Tuning a minibinder against a DUF1203 protein

The target is a DUF1203 domain-containing protein from the fungal order Xylariales. Its site combines arginine-bearing strands with loops that present prolines, leucines and scattered charges, and the binder is a helical, 64-residue miniprotein. Nothing here is measured: all structures and outcomes are computational predictions.

Target sequence: MQTTPTSTATSGSVPATVTTCRPQLPEALRWRPLPAPLLEEVPSPFAVLETPDGPVPCRRCLQDSKVGDEMLLVTYDPFLGDSPYRSASPIFVHSKPACKLAVVPSSGGSLPEQLQNRLLSIRAYDGKHMIHGAEVVDGDRLLETCERLLGDGTLAEYCHVHFAQPGCFAVRVEKSSLPN

Starting binder: RKYSPRELRYYRYEIDQVLESYDEGVDEATIKAYLEAIDYEKLYEVAKRLGNEEFIRLIERLFR

The two are predicted to dock like this:
């Protein structure tokens, strides 16, 4: 959050710093949004192109859509390995290049607004893709919940975050690949 | 340990998304920030394994 003038004496444009004061995922963790080409090649007979009248959460850029955006609605399985816990859900993603890297979260992986205001189901899995914990929390508790579920001493290596009411997959959060 | 075919496909798509965005004119500061946010080291390792010279050169230029 660059200085807001509510109590700041200097609300003038401070140039430059792209990475500082924003609420961010803890440094041990990283967002893993969906990549663009994968979803364009998903072989789903149920994929549907839509232009929704209101915001829907894109899973690629982690931003809500704008009026006029063309969105792909597709069945997606977020698991990268085999598990009896594998499941798929419908997700939206931008179907045009409107959500290039310029719309994805920049440095630090700040909490996406699409998640902050929703009830979330967070499911933690180990390296064999078996579940080690699950919690339903308000979205503003997402970061602290992932930090605890993936913290030191846990076997969990990643979380899948779902919107709790509709059940759809939202985003993957991983432990960072920083030094072991 | 090797990446599974599904993992390699996933990371290849992340690599392709970055290269497509770069080729379409997204500025290098934005590319660099994105790569830092998603932990580019894994992508660099995968790119070397896949022989993706374009991505390897991009990473080396941005982070060397």
């Amino acid at each position: 959050m660059q200085t807001t003038p509510t109590s700041t004496a200097t609300s003038g444009s401070v140039p430059a710093t792209v990475t500082t004061c924003r609420p961010q995922l803890p440094e041990a963790l990283r967002w893993r949004p969906l990549p663009a080409p994968l979803l364009e090649e998903v072989p789903s007979p149920f994929a549907v192109l839509e232009t929704p009248d209101g915001p829907v959460p894109c899973r690629r850029c982690l931003q809500d859509s704008k009026v006029g955006d063309e969105m792909l609605l597709v069945t997606y399985d977020p698991f990268l390995g085999d598990s009896p816990y594998r499941s798929a859900s419908p997700i939206f993603v931008h179907s045009k290049p409107a959500c290039k890297l310029a719309v994805v979260p920049s440095s630090g992986g700040s909490l996406p607004e699409q998640l902050q205001n929703r009830l979330l189901s967070i499911r933690a899995y180990d390296g064999k893709h078996m579940i080690h914990g699950a919690e339903v929390v308000d979205g503003d508790r997402l970061l602290e919940t992932c930090e605890r579920l993936l913290g030191d001493g846990t076997l969990a290596e990643y979380c899948h975050v779902h919107f709790a009411q509709p059940g759809c997959f939202a985003v993957r959060v991983e432990k960072s690949s920083l030094p072991n | 340990r090797k990446y599974s075919p599904r993992e390699l496909r996933y990371y290849r798509y992340e690599i392709d998304q970055v290269l497509e965005s770069y080729d379409e004119g997204v500025d290098e500061a934005t590319i660099k920030a994105y790569l830092e946010a998603i932990d580019y080291e894994k992508l660099y390792e995968v790119a070397k394994r896949l022989g993706n010279e374009e991505f390897i050169r991009l990473i080396e230029r941005l982070f060397r």

At the start, binder helix 1 lies across target R32, P35, L80 and L101, while helices 2 and 3 reach target R32 and E174. Each trial mutates the reference, meaning the best design so far, and is compared with it.

Trial 1 makes Y10T and E36D, and the modelled interface deteriorates. Binder Y10 rests against target R32, P35 and L80 and hydrogen-bonds to the P33 backbone, whereas binder E36 only grazes target R30. The variant cannot be placed reliably, but losing the large ring is the likelier cause.

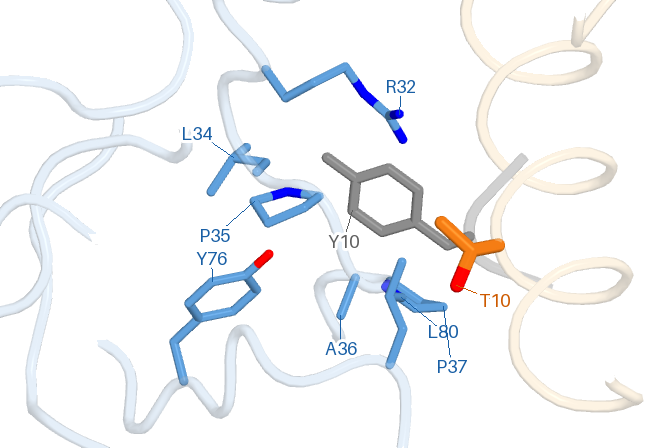
Y10T near target R32, P35 and L80, with the old side chain gray, the new one orange and target residues blue. These views use one predicted model apiece and draw its polar contacts as dashes; the text counts only contacts that most of the models share.

Trial 2 combines Y10I, Y13R, Q17A and I38L, and predicted affinity falls. Both tyrosines cover target P35 in the reference, and binder Q17 hydrogen-bonds to the backbone of target A36, which an alanine side chain cannot do. No dependable pose emerges, so the cost cannot be divided among the mutations.

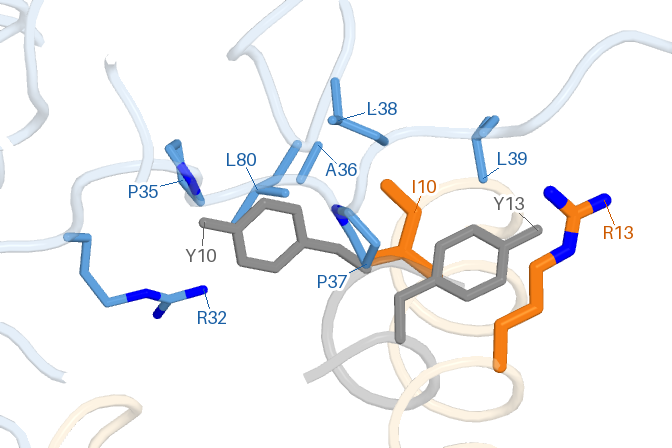
Y10I and Y13R beside target R32, P35, P37 and L80.

Trial 3, with Q17W, S21V, I38V and D39N, is predicted to be harmful. Binder Q17 and S21 both touch target L101, and binder D39 hydrogen-bonds to target S177. Greasier groups might suit a leucine, but tryptophan may be too bulky to replace the glutamine. The variant's position is too uncertain to check this.

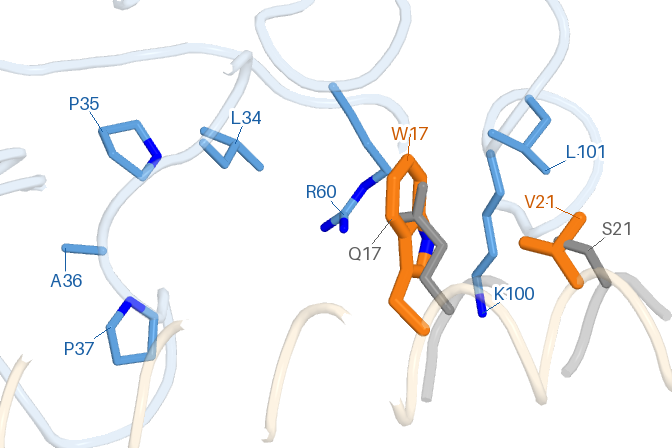
Q17W and S21V near target A36, R60 and L101.

Trial 4 introduces Y13G, E14F, I38T and K42R, and the modelled interface improves greatly. Binder position 14 trades a salt bridge with target R32 for a ring lying along R32, P33, L34 and P35, a stretch whose flat and nonpolar groups suit an aromatic. Target R32 pairs with binder D39 instead. Binder G13 only skims the prolines that tyrosine covered, perhaps letting the helix settle closer; binder R6 and Y10 now reach target E40 and L39, respectively. Binder T38 keeps a backbone hydrogen bond to target R32, while R42 lacks the lysine's bridge to target E174. No mutation is isolated, and all four enter the new reference.

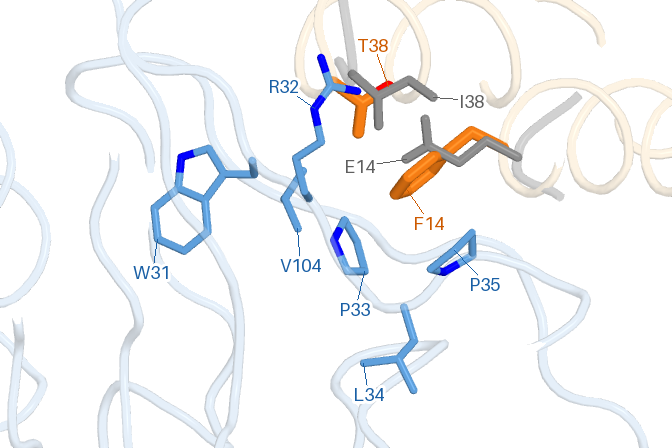
E14F and I38T along target W31 through P35.

Trial 5 tests G13E and E45A, which are predicted to destabilize the complex. Binder E13 presses on target P35, while binder Y10 loses target R32 and L39, and binder R6 loses its bridge to target E40. Since binder position 45 has no lasting contact either way, I suspect the added side chain at 13 displaces helix 1.

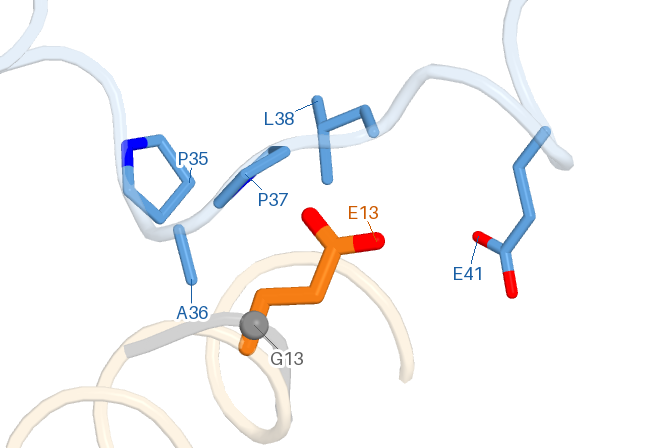
G13E beside target P35, A36 and P37.

In trial 6, G13R and Q17E lower predicted affinity. Binder R13 gains a salt bridge with target E41, and binder E17 hydrogen-bonds to the target A36 backbone but no longer touches R60. The helix again lets go of target L39 and E40. New salt bridges apparently do not guarantee a better overall fit.

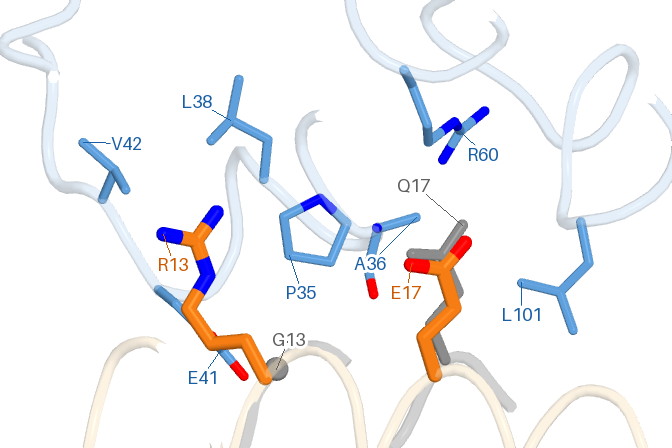
Q17E and G13R with target A36, E41, R60 and L101.

Trial 7 makes R6K and Y10F, and the modelled interface deteriorates. Binder R6 bonds to the backbones of target D77 and F79 and pairs with target E40; of these polar links, lysine keeps only F79. Binder F10 retains most of the tyrosine's packing, but neither new residue reaches target L39. Arginine's broad, multi-donor head may matter, though the tyrosine hydroxyl disappears at the same time.

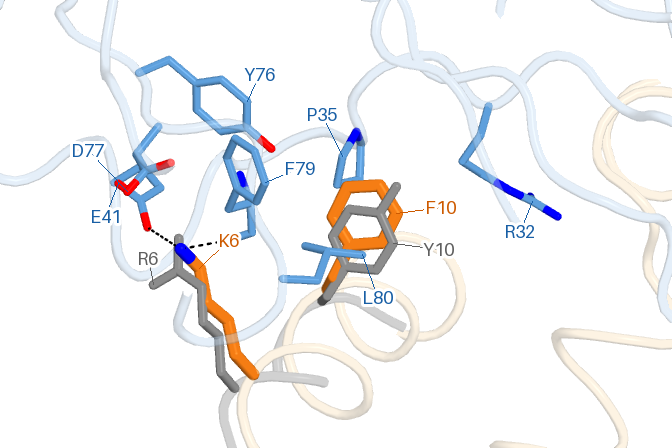
R6K and Y10F near target P35, D77, F79 and L80.

Trial 8 brings G13S, F14V, T38E and E41Q, and predicted affinity falls sharply. No trustworthy bound arrangement is found. Valine probably cannot span target R32 through P35 as binder F14 does, although the other mutations may contribute.

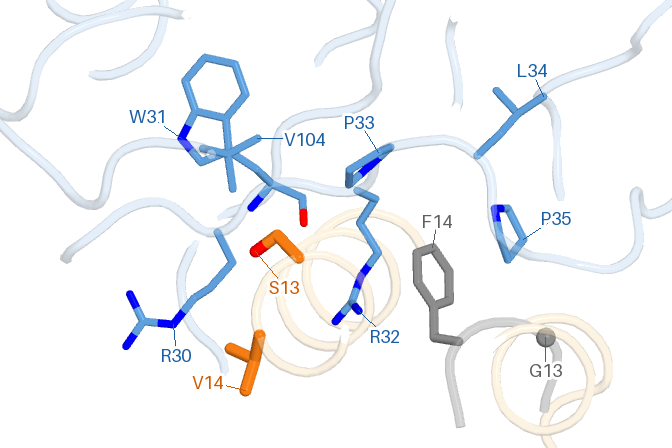
F14V and G13S, laid onto the reference's pose, near target R32 through P35.

Trial 9, E41I with R42H, is predicted to be harmless but no real help, so the reference stays. Binder I41 just brushes target L178, and binder H42 hydrogen-bonds to target R32. That gain may be offset by lost contacts with target L34, L39 and E40.

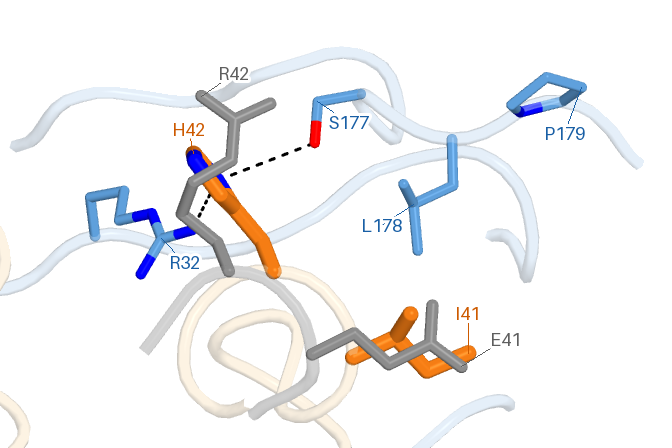
R42H and E41I beside target R32, S177 and L178.

Trial 10 pairs G13T with D16Y and is predicted to destabilize the complex severely. Binder T13 sits against target P35 and P37, binder Y10 comes off P35, and binder Q17 shifts from target R60 toward K100. The new Y16 finds no stable partner. A branched side chain at 13 plausibly pushes the helix out of position.

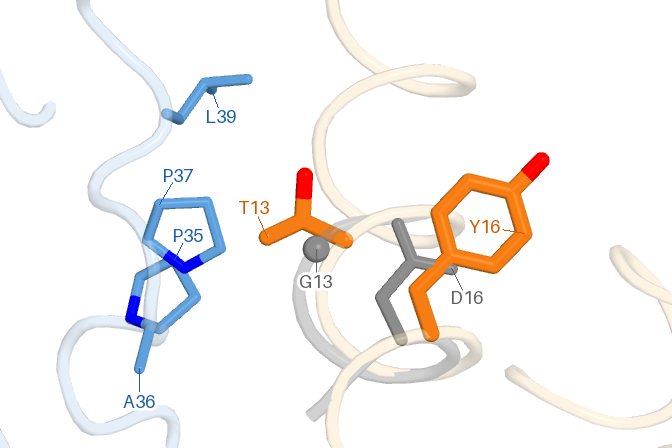
G13T and D16Y near target P35, A36 and P37.

With V26D and E36A in trial 11, predicted affinity rises. Binder V26, in a loop, has no persistent contact, whereas aspartate forms a salt bridge with target K100. Binder position 36 gives up a backbone hydrogen bond to target R30. The new charge pair is the more obvious explanation, though it is not tested alone. Both mutations carry forward.

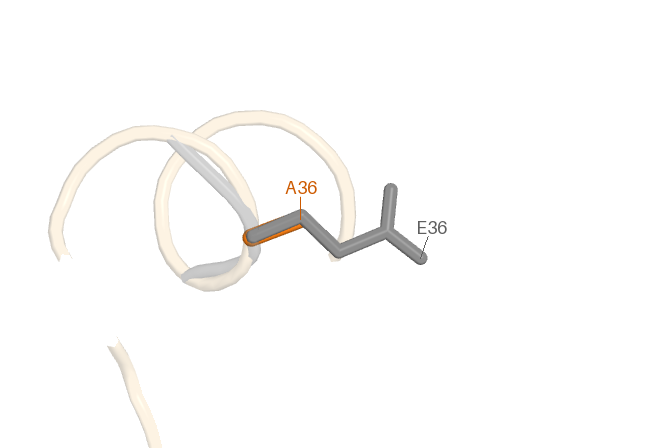
E36A, with no target residue close enough to be drawn.

Trial 12 applies R9E, G13D, F14E and D26E, and the modelled interface deteriorates badly. Binder positions 9 and 26 lose their salt bridges to target E41 and K100, respectively. In the current reference, binder G13 makes a backbone-to-backbone hydrogen bond with target A36, which D13 lacks. Binder E14 regains its bridge to target R32, but loses P33, and binder D39 no longer pairs with that arginine.

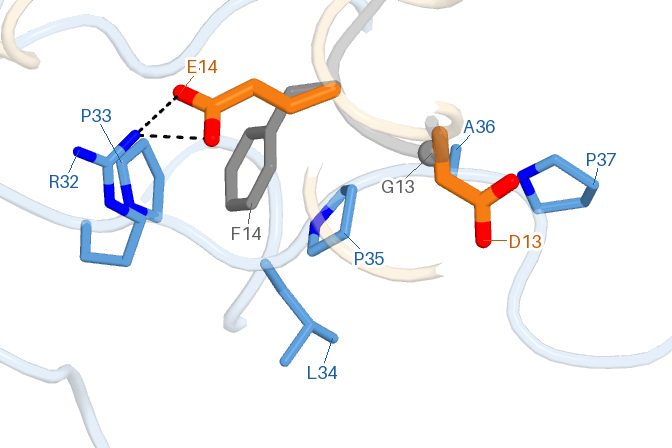
F14E and G13D along target R32 through P37.

Trial 13 uses R9E, G13R, F14E and R42E, a set predicted to be very harmful. Binder R13 takes over the bridge to target E41 but lacks the bond to target A36. Binder E14 hardly reaches target P35, binder E42 disengages, and binder A37 loses its backbone bond to target W31. As in trial 12, replacing G13 and F14 together is a likely cause.

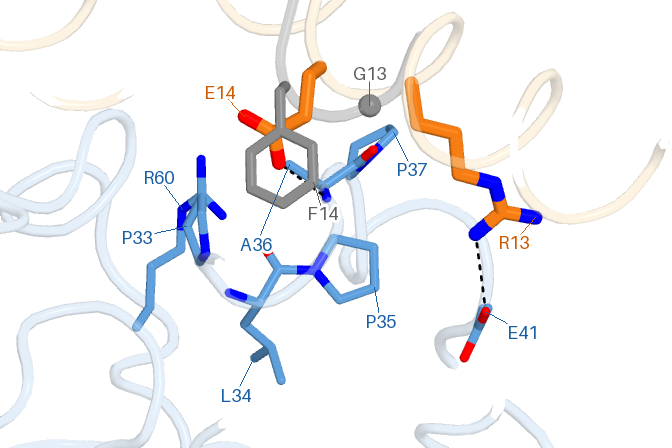
F14E and G13R near target P33, P35 and E41.

In trial 14, E7K, R9K, R42S and E45P send predicted affinity steeply down. In the reference, binder E7 touches target L80, R9 pairs with target E41, and R42 hydrogen-bonds to target S177. The variant gives no reliable complex to inspect, but proline lacks the backbone NH a helix needs and may disrupt helix 3.

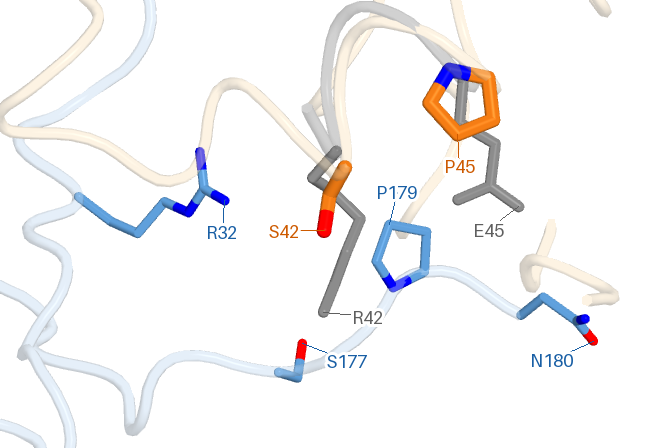
R42S and E45P, laid onto the reference's pose, near target R32, S177 and P179.

Trial 15 makes R9E and Y11E, which are predicted to stabilize the complex. Binder position 11 goes from leaning on target R32 to forming a salt bridge with it, replacing binder D39 as its partner. Binder R42 gains a bridge to target E174, while E9 gives up the one to target E41. Better charge pairing around the arginine may explain the gain, and R9E now seems unlikely to account by itself for trials 12 and 13. This variant becomes the reference.

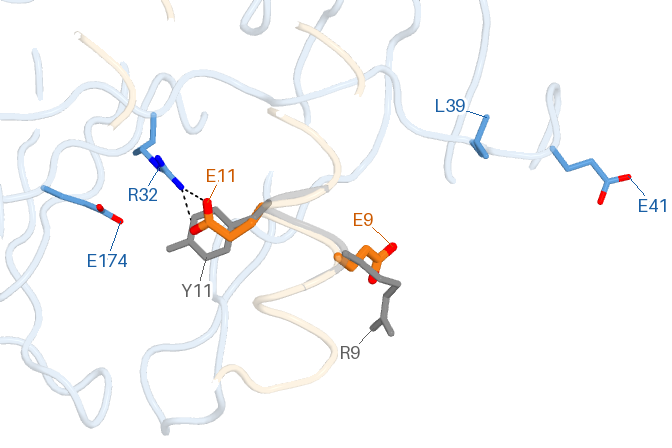
Y11E and R9E with target R32, E41 and E174.

Trial 16 tries A37L and T38L, and the modelled interface deteriorates. Both binder positions keep their backbone hydrogen bonds, and the leucines add packing on target W31 and R32. Binder E9 ends up near the like-charged target E41, but the contacts do not clearly explain the result.

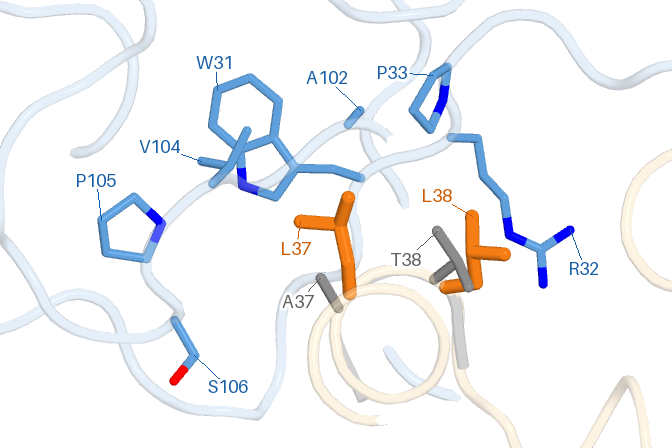
A37L and T38L beside target W31, R32 and V104.

The best design overall comes from trial 15, with a confidently modelled interface predicted to be far better than the starting one. It carries R9E, Y11E, Y13G, E14F, V26D, E36A, I38T and K42R.

Final binder: RKYSPRELEYERGFIDQVLESYDEGDDEATIKAYLAATDYERLYEVAKRLGNEEFIRLIERLFR

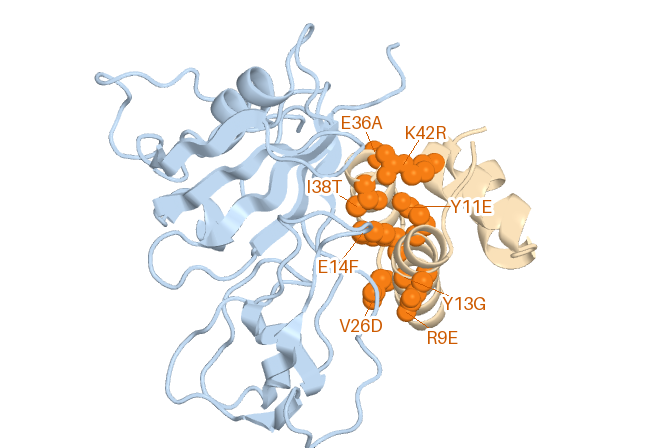
The final complex, with the target pale blue, the binder pale orange and side chains that differ from the start as orange spheres.

Since every trial changes several residues, advice on single positions is inference. The predictions favor a helix fitted closely against target R32 through A36, with aromatic rings at binder 10 and 14 and glycine at 13, whose backbone bonds to the target. On either side, they favor keeping binder R6 at the target D77 backbone and binder Q17 against target A36 and L101. Small residues at binder 37 and 38 suffice for backbone bonds to target W31 and R32. Around this core, the favored charges are glutamate at binder 11 for target R32, aspartate at 26 for target K100, and arginine at 42 for target E174, though histidine appears tolerated there.

The predictions disfavor designs that put a side chain back at binder 13, replace the rings at 10 or 14 with smaller or acidic residues, enlarge 37 and 38 together, or place proline within helix 3.